Designing a minibinder for a Trifolium RNase H type-1 domain

This site posed a problem of mixed chemistry: a binder had to cover exposed aromatic and aliphatic side chains while also accommodating the amides and positive charges around them. The target was an RNase H type-1 domain-containing protein from Trifolium, possibly a single domain of it, and the binder was a 66-residue minibinder.

Target sequence: MRDMTVVGQHARILSYINWKPPKENFVKLNTDGACKEGRRAGYGGVIRGNQGEWLGGFFKGVGYCNAFVAELWGVLEGLSLVRRLGFDRVELSVDSKAVVQVISTEKTQGAEGFAIVNKIHRLLKMDWNVIIVHEYREANKCADALTNIGCNLEREVIYYEDCPEEIRNILVADEMGITTPRLIVA

Starting binder sequence: QPPDELVEIGEVRLFDEEDGEWYDMTAFRGYDDDGNERVLAVSDEDDPDNVLTFFPNEAALRAAAQ

Folding the sequences together gives this model.
Amino acid sequence: MRDMTVVGQHARILSYINWKPPKENFVKLNTDGACKEGRRAGYGGVIRGNQGEWLGGFFKGVGYCNAFVAELWGVLEGLSLVRRLGFDRVELSVDSKAVVQVISTEKTQGAEGFAIVNKIHRLLKMDWNVIIVHEYREANKCADALTNIGCNLEREVIYYEDCPEEIRNILVADEMGITTPRLIVA
Amino acid sequence: QPPDELVEIGEVRLFDEEDGEWYDMTAFRGYDDDGNERVLAVSDEDDPDNVLTFFPNEAALRAAAQ
Repeated sequence: MRDMTVVGQHARILSYINWKPPKENFVKLNTDGACKEGRRAGYGGVIRGNQGEWLGGFFKGVGYCNAFVAELWGVLEGLSLVRRLGFDRVELSVDSKAVVQVISTEKTQGAEGFAIVNKIHRLLKMDWNVIIVHEYREANKCADALTNIGCNLEREVIYYEDCPEEIRNILVADEMGITTPRLIVA
Repeated sequence: QPPDELVEIGEVRLFDEEDGEWYDMTAFRGYDDDGNERVLAVSDEDDPDNVLTFFPNEAALRAAAQ
């Protein structure tokens, strides 16, 4: 599980991060989870096609839990939704490297892992093609916005067939390739 | 019905033998499909290298922590 180097003395470079569409014939599922001041947490996600178009979205408030836990629930809900909508070629993008590592480690966690992670693994092993990638939060702005809505509400999962107005500017900016500067380790 | 709850159980300081560094980590307790306890410690989300350490239970975590 540790193939990353701890950064202390490595150079940082300025990068320009933007949302990237999925491969042709794939949909992109972006998910996010967050914990707000006062420990209120939520998750959200968005499904977009190869042209950046909105195919679906969701959010939920989850009360008091850590952001890492909220992100795992968001992944489970997002994969469930994408499967339910009938997509079979999915690029799952999350902005937590820890979540990517946890859900990508099959052998160690299949029989003796956390129950929530095992639920995610069972979905991933169904008859479809799911590619898991890490992306920086600047490429995950729609999911972040939906997550923030979820953190402010304590209710059942809310689904959007059409892009809500408060998200539309973010969706358009992603489609236009608008970048955000970020210092990253080279 | 195995519990699928995953609960933060605190912060610990752990030594990672692979890179020789100390990490401030957040520990989580959950359960496997059979209802057995499992514990995971995760380094800070902002850390470019995410360190993950698994423990069979909270007692094993506490024994390793300083």

All structures and binding outcomes described here came from computation, and none was measured. In the starting model, binder residues L6, F28 and L40 covered a hydrophobic patch formed by target F68, V69 and F114. Each design made one swap in the template, meaning the best binder up to that point.

The first design carried Y31K, in the binder's second strand, where tyrosine had made a backbone-to-backbone hydrogen bond with target A115. The swap was predicted to be deleterious and was dropped. The variant could not be placed reliably on the target. Lysine offers the same backbone groups, so that bond alone did not explain the result.

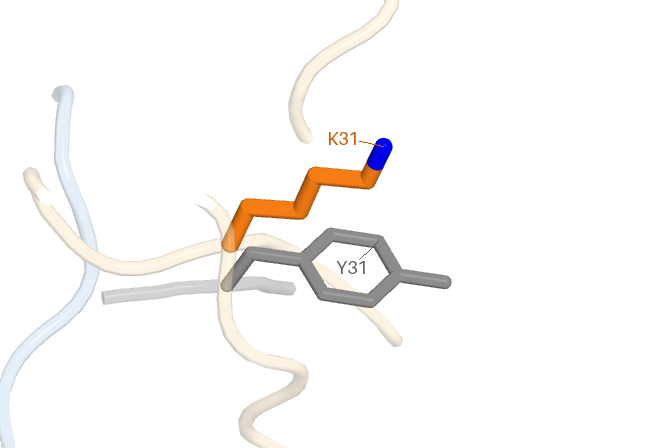
Binder swap Y31K, with the old side chain gray and the new one orange; target residues, blue in close-ups, are too distant to appear here. Dashes in these pictures mark polar contacts in a single prediction; the text follows the consensus of the predictions, so the two can differ.

N50P changed a binder loop asparagine that had rested against target K97 and A98. Computed binding went up, and this design became the template. Proline kept both contacts and also reached target Q101. Its ring restricts the backbone, so it may have steadied the loop while adding a little packing surface.

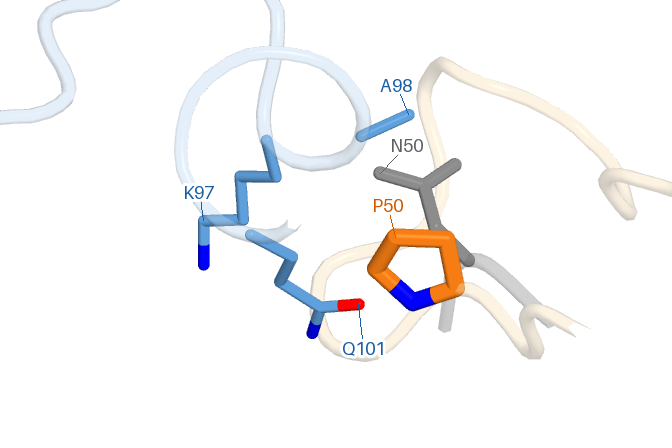
Binder swap N50P with target K97, A98 and Q101.

In the same loop, D49N replaced an aspartate that had only grazed target Q101. The design was predicted to bind far more weakly and was set aside. No dependable binding arrangement emerged. So slight a contact could not account for the loss, though the negative charge may have mattered for loop shape or for attraction to the target.

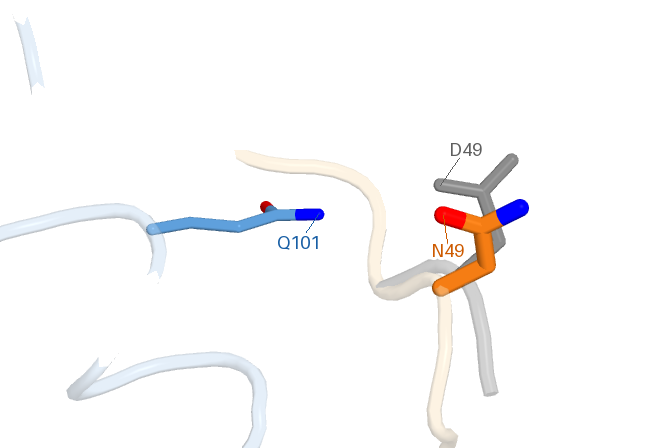
Binder swap D49N, laid onto the template's pose, with target Q101.

P3Y altered a loop proline near the binder's N-terminus that had brushed target A115. The swap was predicted to be neutral and was not kept. Tyrosine made the same marginal contact, suggesting that its ring found little to engage. Elsewhere, binder F54 gained contact with target F114.

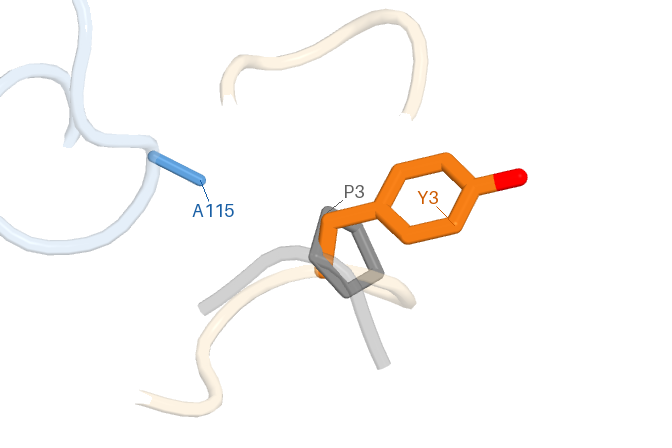
Binder swap P3Y with target A115.

L6I exchanged a loop leucine, which had lain against target V69 and F114, for its isomer. Computed binding was essentially unchanged, and the template stayed. Isoleucine held both contacts and added target I116, while binder F28 gained target F114 and binder D4 lost target I116. Either aliphatic shape appeared to suit this patch.

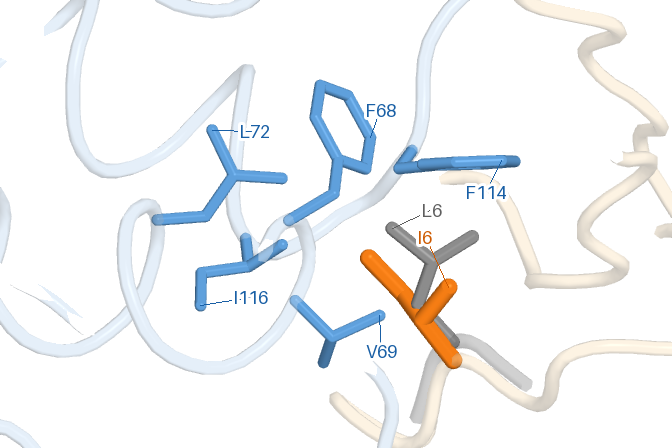
Binder swap L6I with target F68, V69, L72, F114 and I116.

D33E lengthened a loop aspartate that had packed against and hydrogen-bonded to target N118 while forming a salt bridge with target R122. The design was predicted to bind more weakly, so aspartate remained. Glutamate preserved the salt bridge but left N118 for target A115, and a few contacts shifted elsewhere. Charge alone seemed insufficient, with the shorter side chain probably better placed to engage both partners.

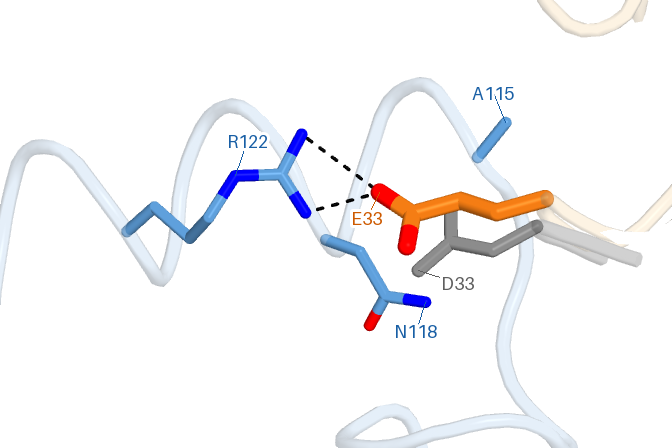
Binder swap D33E with target A115, N118 and R122.

D33W put tryptophan in place of the same aspartate, the partner of target N118 and R122. Computed binding went down sharply, and the swap was discarded. The binder adopted a different pose, in which W33 had no consistent target contact. A bulky, uncharged ring presumably could not stand in for the compact carboxylate.

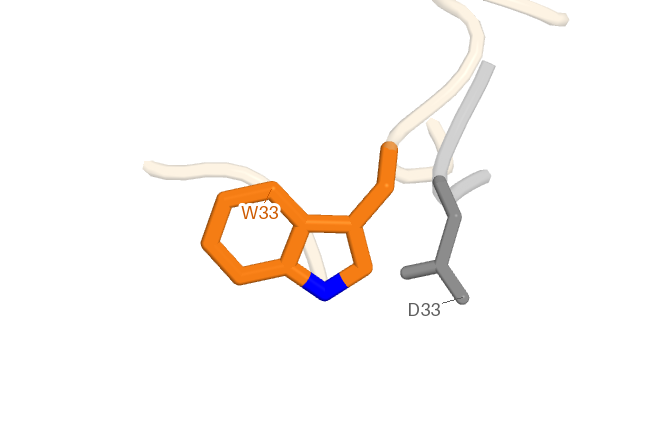
Binder swap D33W, with the template laid onto the new pose and no target residue near enough to draw.

F28T replaced a second-strand phenylalanine that had covered target N66, F68 and V69. This was predicted to be deleterious and was not carried forward. Threonine hydrogen-bonded to N66 but gave up the ring's packing. New contacts from binder E8 to target N66 and binder E45 to target S96 apparently did not repay the lost hydrophobic burial.

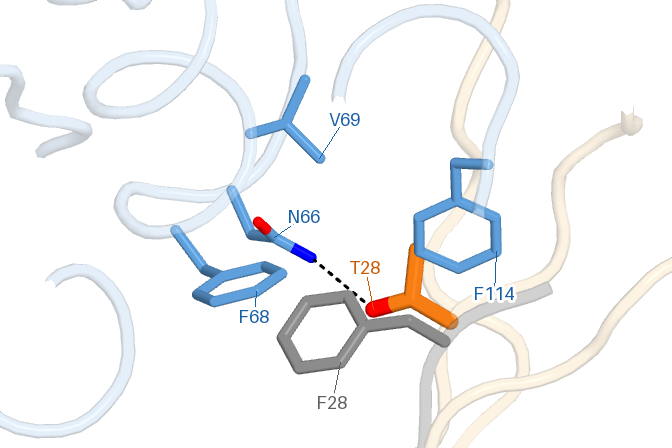
Binder swap F28T with target N66, F68, V69 and F114.

In the binder's third strand, R38Y changed an arginine that had leaned on target F114. The design was predicted to bind much more weakly, leaving the template as it was. The complex could not be modelled with confidence. Arginine's long, flexible chain may have fitted beside F114 in a way that a rigid ring could not.

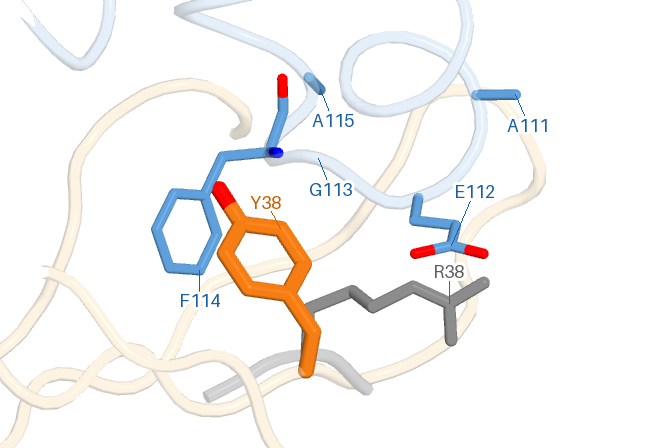
Binder swap R38Y, laid onto the template's pose, with target A111 through A115.

R13N changed a first-strand arginine that had no persistent contact with the target. The swap was predicted to be beneficial and joined N50P in the template. Asparagine made no persistent contact either, so direct interactions did not explain the gain. Removing a positive charge may have eased the approach to a site bordered by basic residues.

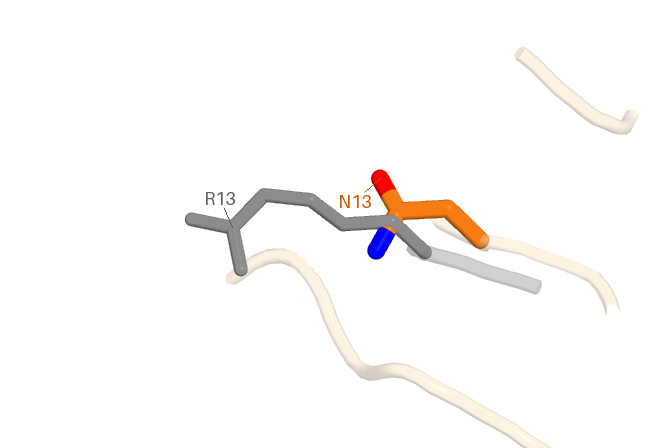
Binder swap R13N, with no target residue near enough to draw.

P2D introduced an acid into the binder's N-terminal loop, where proline had not consistently touched the target. Computed binding held about level, and proline was retained. Aspartate likewise found no partner, and binder V42 lost its contact with target F68. Extra negative charge evidently did not help at every position.

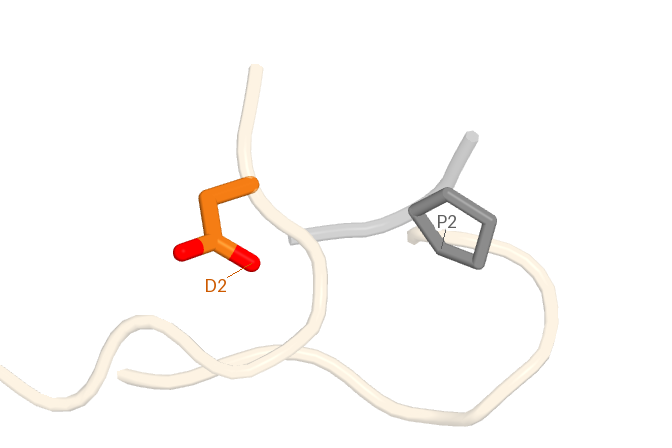
Binder swap P2D, with the template laid onto the new pose and no target residue near enough to draw.

D33Y returned to the loop aspartate that had engaged target N118 and R122. It was predicted to be strongly deleterious and was rejected. No reliable pose was found. Taken with the glutamate and tryptophan designs, this suggested that the position needed both a short side chain and a negative charge.

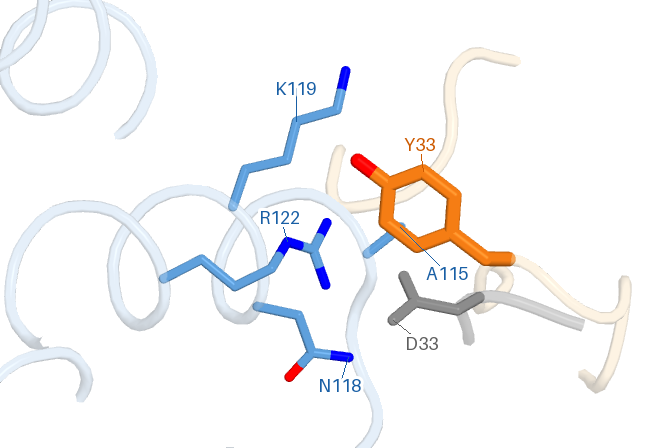
Binder swap D33Y, laid onto the template's pose, with target A115, N118, K119 and R122.

E11K reversed the charge of a first-strand glutamate that had no stable target contact. The design was predicted to bind more tightly and became the template. Lysine had no stable contact of its own, but binder L6 gained target F68, binder D46 packed against target K97, and binder D47 formed a salt bridge with K97. The benefit was probably indirect, and it argued against a simple preference for a more negative binder.

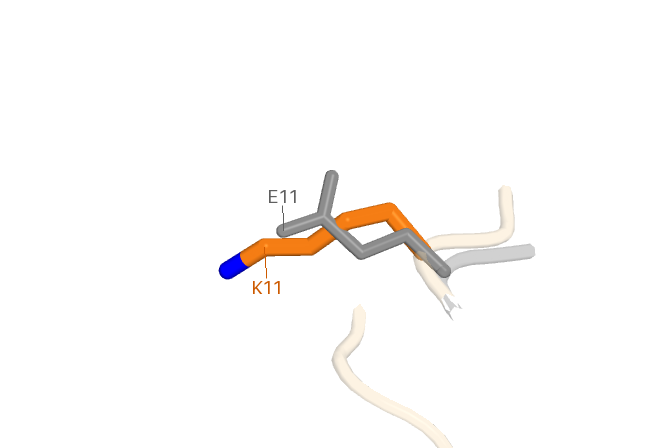
Binder swap E11K, with no target residue near enough to draw.

D4M replaced a loop aspartate that had sat against target W73 and K119 and formed a salt bridge with the latter. Computed binding went down steeply, and the swap was not adopted. The binder moved to another pose, where methionine touched target L14 and shared a backbone hydrogen bond with it. The lost ion pair had likely helped to hold the original orientation.

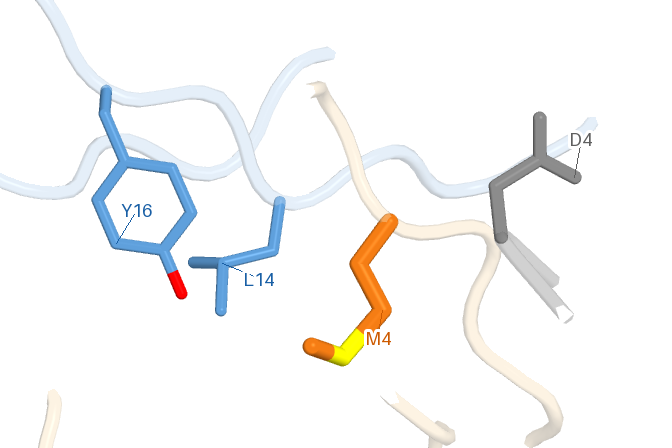
Binder swap D4M, with the template laid onto the new pose, beside target L14 and Y16.

R38Y was then made in the updated template, where the arginine had contacted target G113 and F114. It was again predicted to be strongly deleterious and was dropped. As before, the binder's placement was uncertain, suggesting that the intervening swaps had not made tyrosine any easier to accommodate.

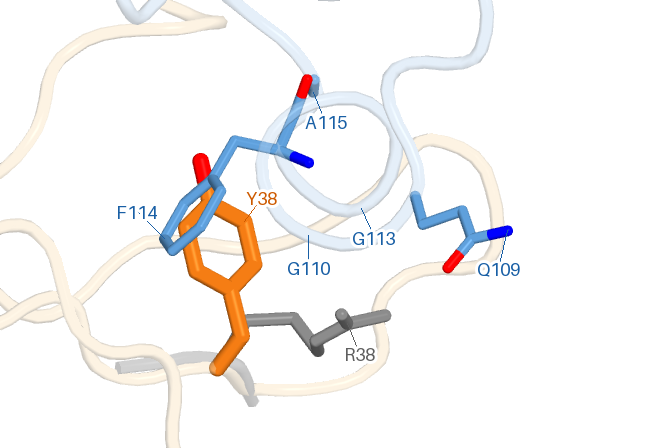
Binder swap R38Y, laid onto the updated template's pose, with target Q109, G110, G113, F114 and A115.

The best design overall was E11K/R13N/N50P. It was predicted to bind far more tightly than the starting binder, and its interface was modelled with confidence.

Final binder sequence: QPPDELVEIGKVNLFDEEDGEWYDMTAFRGYDDDGNERVLAVSDEDDPDPVLTFFPNEAALRAAAQ

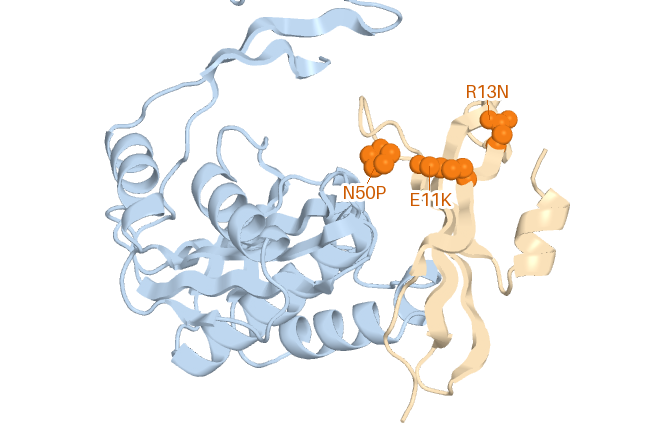
The whole final complex, with the target pale blue, the binder pale orange and the side chains changed by E11K/R13N/N50P as orange spheres.

The predictions favored a hydrophobic center with closely fitted polar contacts around it. Binder L6, F28, L40, V42 and F54 covered the target patch of F68, V69 and F114, while binder L52 met target Q101 and V102. Binder position 6 accepted leucine or isoleucine, position 28 preferred phenylalanine to small, polar threonine, and position 38 preferred arginine to tyrosine. At the edges, the models favored binder aspartates at position 4, facing target K119, and position 33, facing target N118 and R122, along with proline at position 50 against target K97, A98 and Q101.

Away from direct contact, binder K11 and N13 were favored for reasons that remained unclear. The changes to avoid, as predicted, were removing the charge of binder D4 or D49, lengthening or enlarging D33, exchanging the rings of F28 and Y31 for threonine and lysine respectively, and putting tyrosine in place of R38.